Target: DUF4806 domain-containing protein from Aphidinae

Target sequence: MDNRSNSAFPQPKLPASLVDLLPINSNKTLYAVESLLQVEGCIKNKEELVKDFLLLKIGNRHNSLNSAVTAIFDLCFERSYASIFSYHGKTKKSFKALGIFQVMQDTLSGRVNSPQDTDTITKVIINILKHAKK

Starting nanobody binder, numbered sequentially: QVQLVESGGGLVQAGDSLRLSCAASGRTFDLYQIGWFRQAPGKERERVASINWDDGDTDYADSVKGRFTISRDNAKRTLYLQMNTLKPEDTAVYYCAAATFSAKQYWGQGTQVTVSS

Folding the sequences together gives this model.
Amino acid sequence: MDNRSNSAFPQPKLPASLVDLLPINSNKTLYAVESLLQVEGCIKNKEELVKDFLLLKIGNRHNSLNSAVTAIFDLCFERSYASIFSYHGKTKKSFKALGIFQVMQDTLSGRVNSPQDTDTITKVIINILKHAKK
Amino acid sequence: QVQLVESGGGLVQAGDSLRLSCAASGRTFDLYQIGWFRQAPGKERERVASINWDDGDTDYADSVKGRFTISRDNAKRTLYLQMNTLKPEDTAVYYCAAATFSAKQYWGQGTQVTVSS
């Protein structure tokens, strides 16, 4: 259970479902998603709720890791908004640091059999971010 | 990593004004919100005022509306709190705090403001 006295900034109101905020398309929506993922509320399962939603949506339709990563990215973010990130965040906001990215990785974990698969996830994300519209 | 350093606290009389400063350094690209918080002895920390890093929207606690003004200077990466018409009830340690887009929070070490009657 989250202790509201531990948070300095106002928490967003809880939606009926966290997944109703996806895909992320604004600074306000991004902060709402990330704040809700940080809340130690009644259960840790807010991350699991998003993961279960993503697993349901992609199903077994994607035969390659590249295709699965791309589909999960597009469920989580509008590409036009994603132009504010770079993966490592040297001169833009860091994508690697996002809680929702951890959830995306957890969702993909059943498709990861080697370190090369983890590298593939990273490379696909970098490519998507590089080509996101401003 | 964001570092925050407060300054400008001190001892003043009721009715006086005081201006606090907070210097931000490091990855300020990541910031979503920045603001001032205060904690009086024996009380819980409370939000005083905040400002959105990108669009400048402000929010104030009811207890300070009309008396305190938050502002920032983007070029200097500095946050300010102008505190007018100070009351003894404003006595507290004042903290600068920031939240990133990933909801990670950073805090300064605090500056004491004491308002004597």
């Amino acid at each position: 259970m989250d202790n509201r006295s531990n948070s300095a900034f106002p928490q967003p109101k809880l939606p009926a479902s966290l997944v109703d905020l996806l895909p992320i398309n604004s600074n306000k929506t991004l902060y709402a998603v990330e704040s809700l993922l940080q809340v130690e509320g009644c259960i840790k399962n807010k991350e699991e709720l998003v993961k279960d939603f993503l697993l349901l949506k992609i199903g077994n339709r994607h035969n390659s890791l590249n295709s699965a990563v791309t589909a999960i990215f597009d469920l989580c973010f509008e590409r036009s908004y994603a132009s504010i990130f770079s993966y490592h965040g040297k001169t833009k906001k860091s994508f690697k640091a996002l809680g929702i990215f951890q959830v995306m990785q957890d969702t993909l974990s059943g498709r990861v059999n080697s370190p090369q698969d983890t590298d593939t996830i990273t490379k696909v994300i970098i490519n998507i971010l590089k080509h996101a519209k401003k | 990593q964001v570092q925050l350093v407060e300054s400008g606290g001190g001892l003043v009389q009721a009715g006086d004004s005081l201006r606090l400063s907070c210097a931000a350094s490091g990855r300020t690209f990541d910031l979503y919100q920045i603001g001032w918080f205060r904690q009086a002895p024996g009380k819980e920390r409370e939000r005083v005022a905040s400002i959105n890093w990108d669009d400048g929207d402000t929010d104030y606690a009811d207890s300070v509306k009309g008396r305190f003004t938050i502002s920032r200077d983007n070029a200097k990466r500095t946050l300010y709190l102008q505190m007018n018409t100070l009351k003894p009830e404003d006595t507290a340690v004042y903290y600068c705090a920031a939240a990133t887009f990933s909801a990670k929070q950073y805090w300064g070490q605090g500056t004491q403001v004491t308002v004597s009657s």

All structures and binding outcomes here are computed predictions, not measurements.

## Design 1

Q: Does R27A/Y32N make the binder less sticky?

A: Yes, it is predicted to be far less sticky. In the starting design, the running best, Arg27 hydrogen-bonds to the target's Gly89 backbone, and Tyr32 lies against target Asn27, Lys28 and Tyr31. The shorter replacements plausibly weaken both contacts, though the variant has no reliable placement.

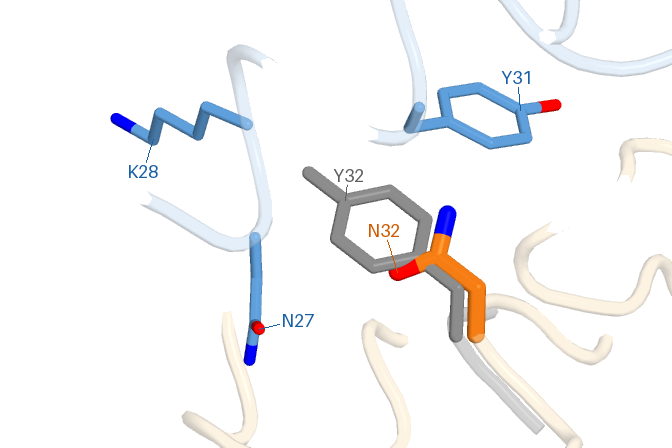
Y32N beside target Asn27, Lys28 and Tyr31, with the old side chain gray, the new one orange and target residues blue. Only one of the repeated predictions is pictured each time, with dashes for its possible hydrogen bonds; the description keeps to bonds found in a majority of the models.

## Design 2

Q: Does binding rise after D30G/S102G?

A: No, predicted binding falls sharply. Binder Asp30 only grazes the target's Lys92–Ser94 loop, while binder Ser102 rests on target Leu98. The variant's position is uncertain; two glycines may make its binding loops too flexible.

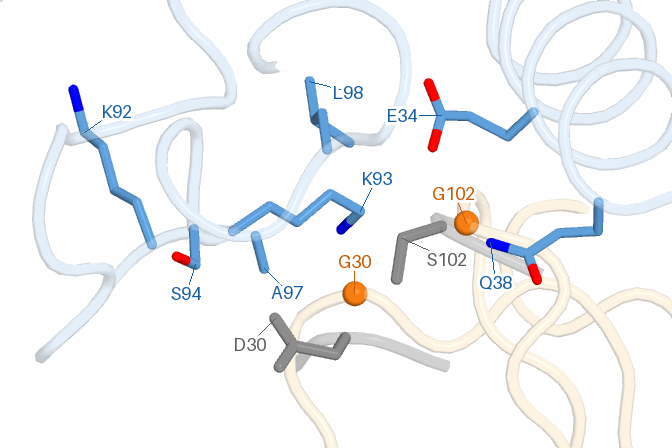
D30G/S102G overlaid on the earlier pose, near target Lys93, Ser94 and Leu98.

## Design 3

Q: Verdict on A97F/T100R/F101Y?

A: Strongly detrimental in the prediction, with no convincing docking. Binder Ala97 meets target Phe9, Thr100 brushes target Tyr31, and Phe101 fits against target Asn27, Leu30 and Lys93. Every replacement is larger, so crowding is possible.

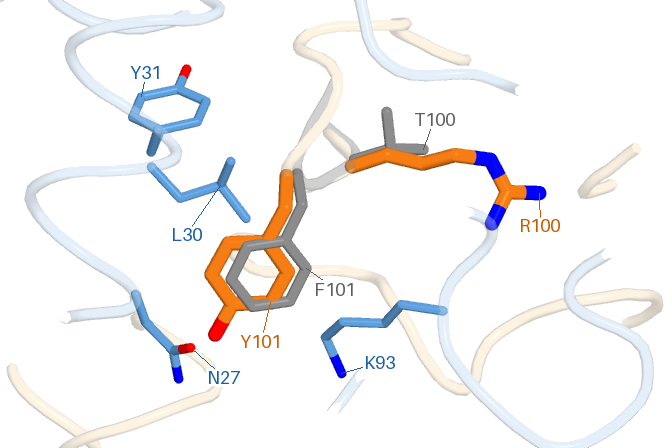
T100R/F101Y overlaid on the earlier pose, near target Asn27, Leu30, Tyr31 and Lys93.

## Design 4

Q: Is the binder less sticky with Y32L/S102G?

A: Yes, it is modelled as less sticky, with uncertain placement. Leucine lacks the flat ring that binder Tyr32 sets against target Asn27, Lys28 and Tyr31, and glycine removes the side chain beside target Leu98. Either loss could matter.

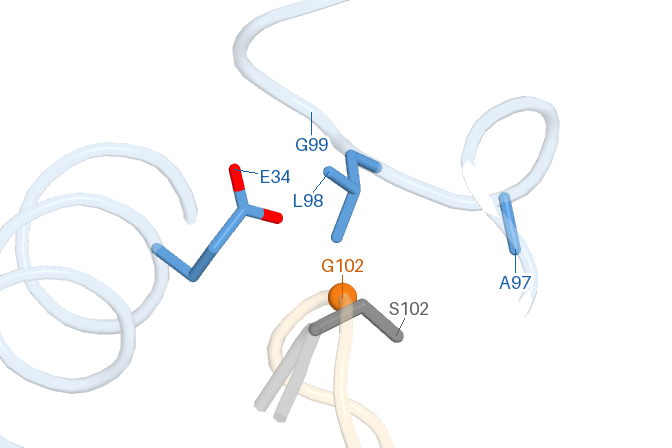
S102G overlaid on the earlier pose, near target Glu34, Ala97 and Leu98.

## Design 5

Q: Does D30S/T100S/A103G increase binding?

A: No, computed binding drops steeply. Binder Asp30 and Thr100 make only glancing contacts, whereas Ala103 sits against target Glu34 and Ser35. Trimming them may loosen the binder's loops, but no dependable structure confirms this.

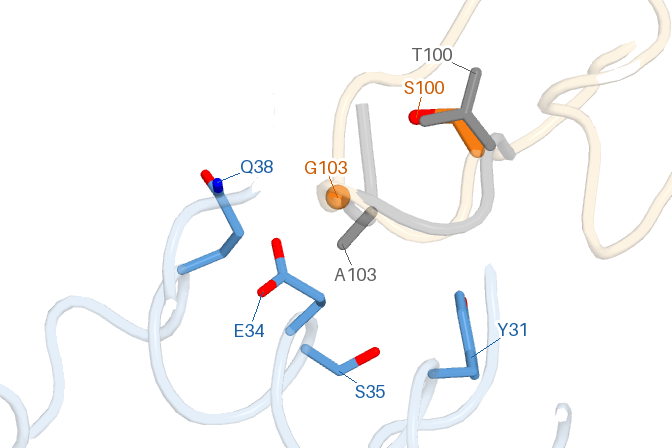
T100S/A103G overlaid on the earlier pose, near target Tyr31, Glu34 and Ser35.

## Design 6

Q: What is the verdict on F29Y/D30A/Y32P?

A: Highly detrimental to predicted binding, and the docking is unresolved. Binder Phe29 leans on target Thr91, and its backbone bonds to target Lys93. Proline removes the binder's Tyr32 ring and could distort this same loop, though the other substitutions may contribute.

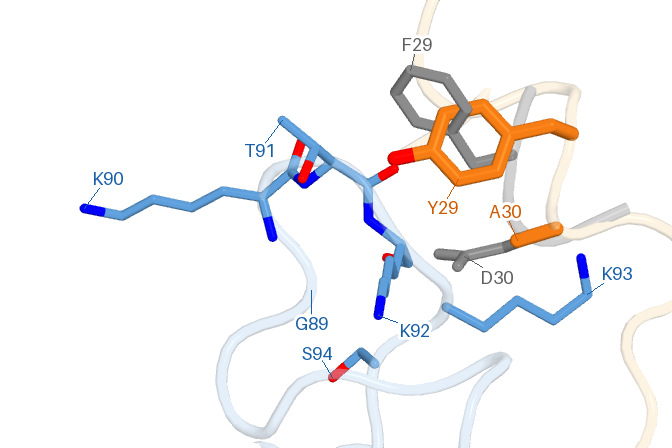
F29Y/D30A overlaid on the earlier pose, near target Thr91, Lys92 and Lys93.

## Design 7

Q: With Y32D/A103G, does the binder lose stickiness?

A: Yes, the predicted loss is large. A short, charged aspartate seems a poor substitute for the ring beside target Tyr31, and glycine removes the methyl near target Glu34 and Ser35. The new contacts cannot be assigned reliably.

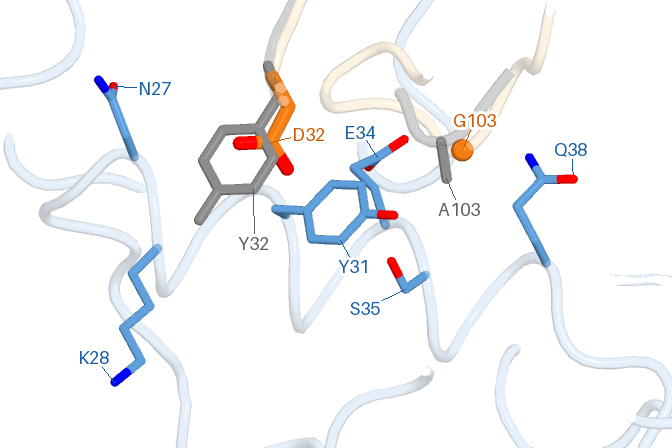
Y32D/A103G overlaid on the earlier pose, near target Asn27, Tyr31, Glu34 and Ser35.

## Design 8

Q: Does binding go up after I34M/S102T/A103G?

A: No, modelled binding falls, with no clear bound arrangement. Binder Ile34 hardly reaches target Phe9, Ser102 contacts target Leu98, and Ala103 meets target Glu34 and Ser35. These contacts single out no cause. The starting design remains the running best.

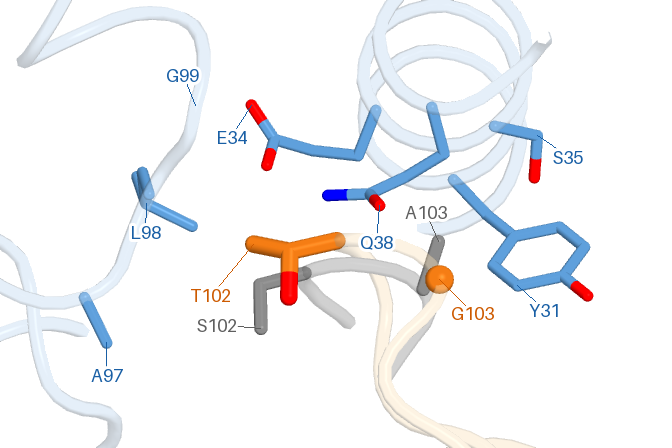
S102T/A103G overlaid on the earlier pose, near target Glu34, Ser35 and Leu98.

## Design 9

Q: Verdict on A99Q/Q105N?

A: Beneficial in the prediction; both substitutions enter the running best. Binder Gln99 keeps alanine's contacts with target Phe9 and Tyr31 and adds a hydrogen bond to that tyrosine, a natural partner for an amide. Binder Asn105 only skims target Phe9, where glutamine brushes Asn6 through Phe9.

Elsewhere, binder Gln33 gains a hydrogen bond to target Tyr31, and binder Arg47 bonds to the target backbone at Asn6 and Ala8. These gains apparently outweigh lost packing against target Leu98 and Glu34.

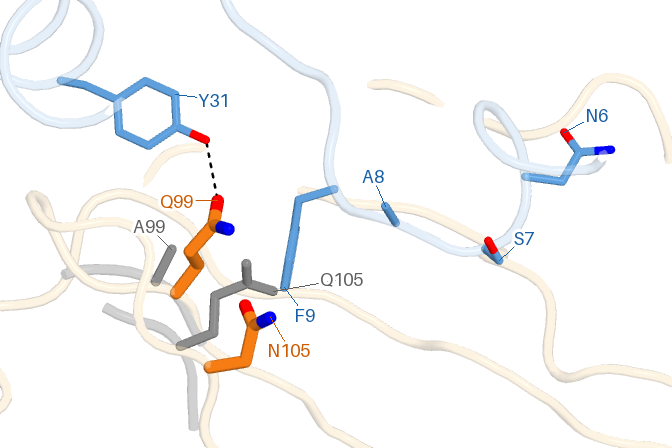
A99Q/Q105N beside target Asn6 through Phe9 and Tyr31.

## Design 10

Q: Does F29A/Q33Y/A103M leave the binder less sticky?

A: No, it is predicted to be stickier and becomes the running best. Binder Met103 lies along target Tyr31, Glu34, Ser35 and Gln38, a helical surface that alanine scarcely reaches. Binder Tyr33 trades glutamine's hydrogen bond for packing that extends from target Phe9 to Pro10 and Tyr31.

Binder Ala29 gives up packing on target Thr91 and Lys92 but retains the backbone bond to Lys93, while binder Asp30 gains a bond to the target's Ser94 backbone. Broader nonpolar contact may explain the improvement, though no substitution is tested alone.

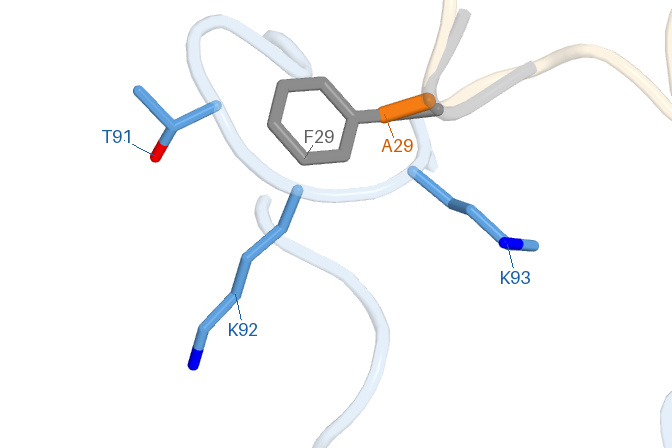
F29A beside target Thr91, Lys92 and Lys93.

## Design 11

Q: Does binding rise with A29P/M103L?

A: No, predicted binding stays about flat, and the running best is unchanged. Binder Leu103 covers the same target residues as methionine, suggesting that either hydrophobic chain fits. Binder Pro29 keeps the backbone bond and adds contact with target Thr91, while binder Ser102 loses its packing against target Ala97.

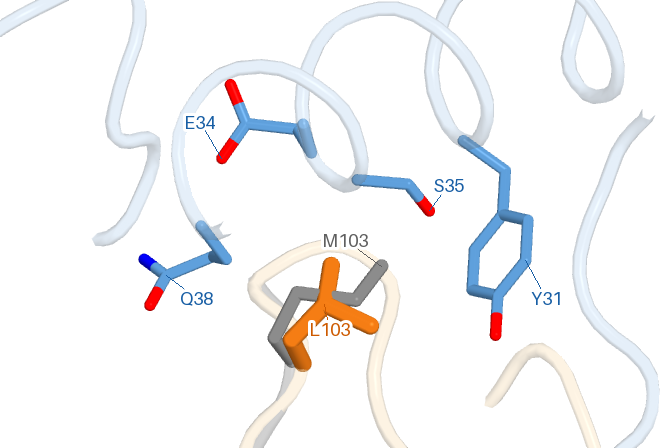
M103L beside target Tyr31, Glu34, Ser35 and Gln38.

## Design 12

Q: What is the verdict on G35D/Q99N/F101P?

A: Severely detrimental as modelled, with no trustworthy placement. Binder Asp35 could bring charge near hydrophobic target Phe9, Asn99 may be too short to bond with target Tyr31, and Pro101 removes the ring against target Asn27, Leu30 and Lys93.

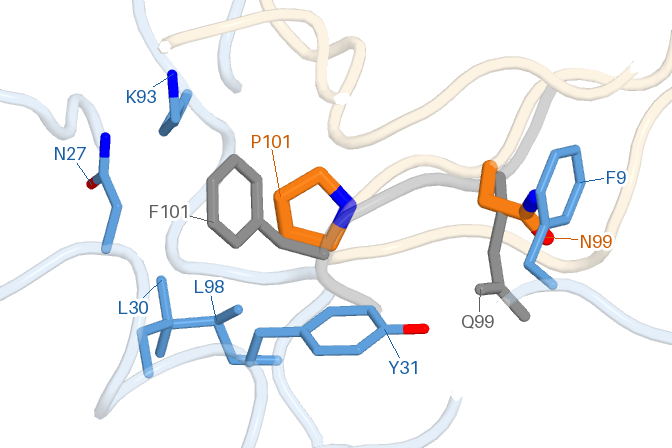
Q99N/F101P overlaid on the earlier pose, near target Phe9, Leu30, Tyr31 and Lys93.

## Design 13

Q: Is the N52L/D55E binder less sticky?

A: No, it is computed to be stickier and takes over as the running best. Binder Glu55 touches and hydrogen-bonds to target Asn27, where aspartate has no lasting contact, probably because glutamate reaches one carbon farther. Binder position 52 has no consistent partner before or after, though an indirect effect is possible.

Binder Asp54 also gains a salt bridge with target Lys93. Binder Arg27 and Tyr33 add bonds to the target backbone at Lys90 and Pro10 respectively, while Arg47 loses its bond to target Ala8.

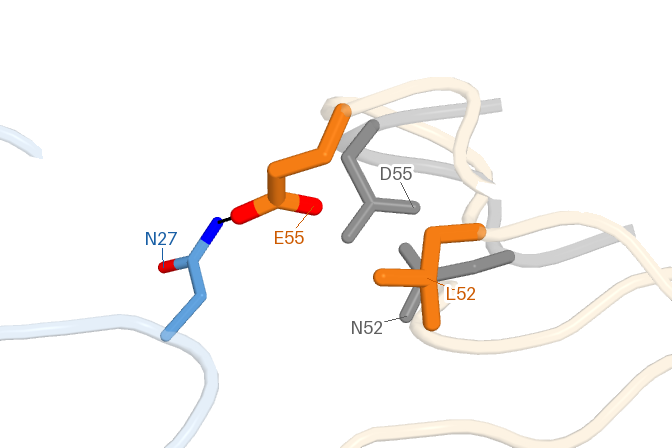
N52L/D55E with target Asn27.

## Design 14

Q: Does R27H/Y33A/I34Y raise binding?

A: No, expected binding falls greatly. Binder Arg27 bonds to the target backbone at Gly89, Lys90 and Lys92; the shorter histidine keeps only Lys90. Binder Ala33 loses target Pro10, and Tyr34, like isoleucine, merely grazes target Phe9. The binder's Asp54 salt bridge and Glu55 contacts also vanish, and a new bridge from binder Asp57 to target Lys28 apparently cannot compensate.

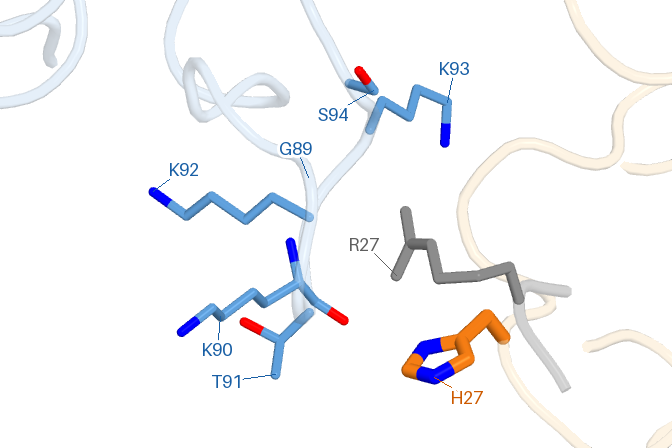
R27H beside target Gly89 through Ser94.

## Design 15

Q: Verdict on R27G/Y33F/S102G?

A: Strongly detrimental to computed binding. Binder Gly27 loses arginine's hold on the target loop. Binder Phe33 still contacts target Phe9, Pro10 and Tyr31 but, lacking a hydroxyl, drops the Pro10 hydrogen bond. Binder Ser50 stops packing against target Phe9, while position 102 stays marginal. The missing hydrogen bonds are a likely cause.

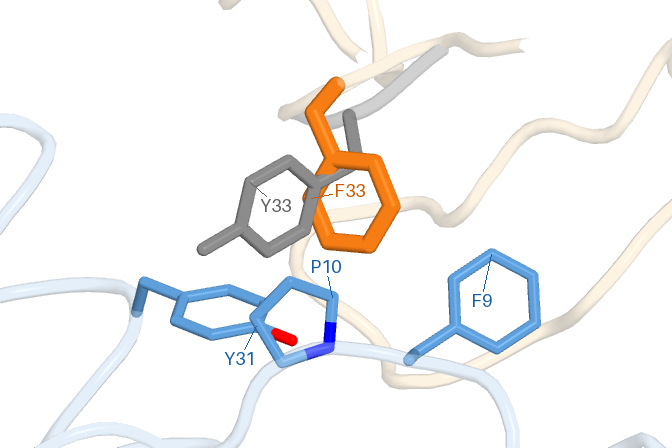
Y33F beside target Phe9, Pro10 and Tyr31.

## Design 16

Q: Does the binder become less sticky with R27G/D59L?

A: Yes, less sticky in the prediction. Binder Leu59 rests on target Pro10 as aspartate does, and binder Ala29 gains contact with target Lys92. Binder Gly27 again forfeits arginine's bonds to the target backbone, making it the likelier cause.

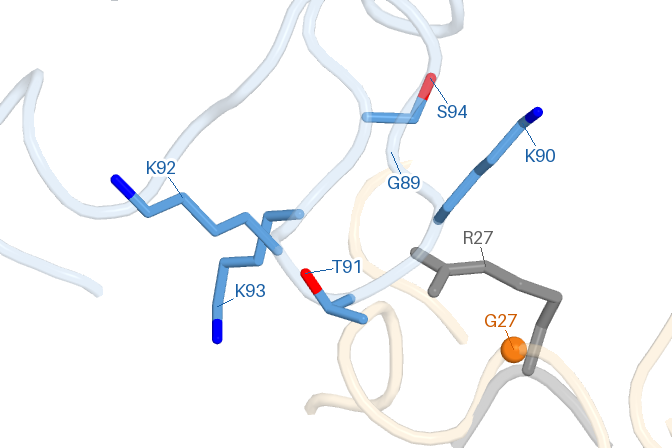
R27G beside target Gly89 through Ser94.

## Design 17

Q: Does binding increase after A29S/Y33F?

A: No, predicted binding falls. Binder Ser29 adds packing and a hydrogen bond at target Lys92, and binder Asn105 and Trp107 settle against target Phe9. However, binder Phe33 lacks the bond to target Pro10, Arg27 loses its bond to target Lys90, and Ser50 loses packing on target Phe9. This again suggests, without isolating it, that the hydroxyl of binder Tyr33 matters.

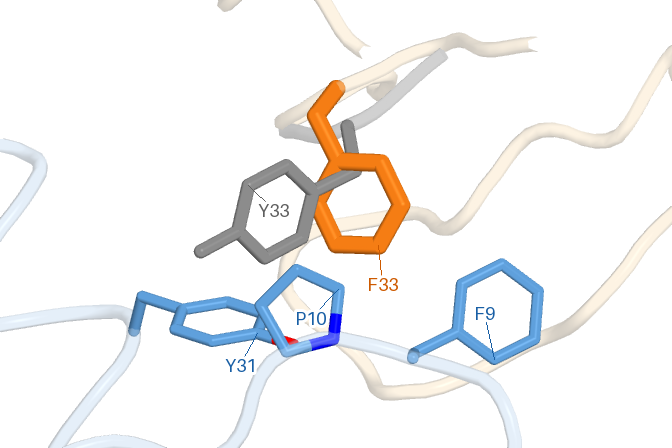
Y33F beside target Phe9, Pro10 and Tyr31.

## What the predictions favor

Design 13 is the overall best, carrying F29A/Q33Y/N52L/D55E/A99Q/A103M/Q105N. Its predicted binding is far better than the starting design's, with moderate confidence in the modelled interface.

Final sequence: QVQLVESGGGLVQAGDSLRLSCAASGRTADLYYIGWFRQAPGKERERVASILWDEGDTDYADSVKGRFTISRDNAKRTLYLQMNTLKPEDTAVYYCAAQTFSMKNYWGQGTQVTVSS

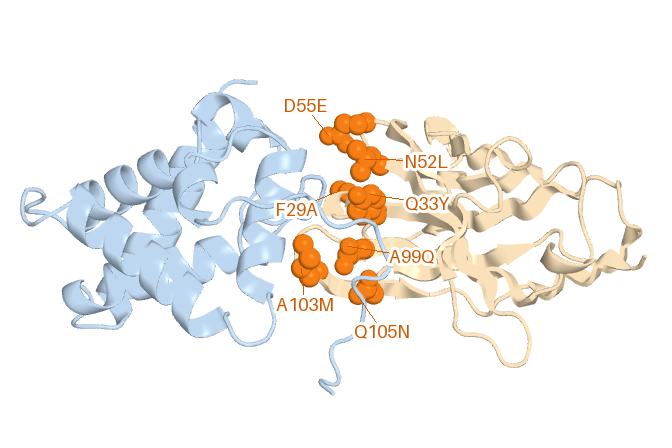
The final complex, with the target pale blue, the binder pale orange and side chains that differ from the start as orange spheres.

Around target Phe9, Pro10 and Tyr31, the predictions favor side chains that both pack and hydrogen-bond: binder Tyr33 and Gln99, supported by Phe37, Arg47 and a small Ala97. Along the target's helical surface from Asn27 to Gln38, they favor aromatic binder Tyr32 and Phe101, with methionine or leucine at 103.

The favored polar contacts appear to need reach: binder Arg27 to the target's Gly89–Lys92 backbone and Glu55 to target Asn27, alongside acidic Asp54 paired with target Lys93. Binder position 29 bonds through its backbone and can be small.

Because the substitutions come in groups, individual roles remain inferences. With that limit, the predictions disfavor designs that shorten binder Arg27, remove the rings at 32 or 101, drop the Tyr33 hydroxyl, or place glycine at 102 or 103.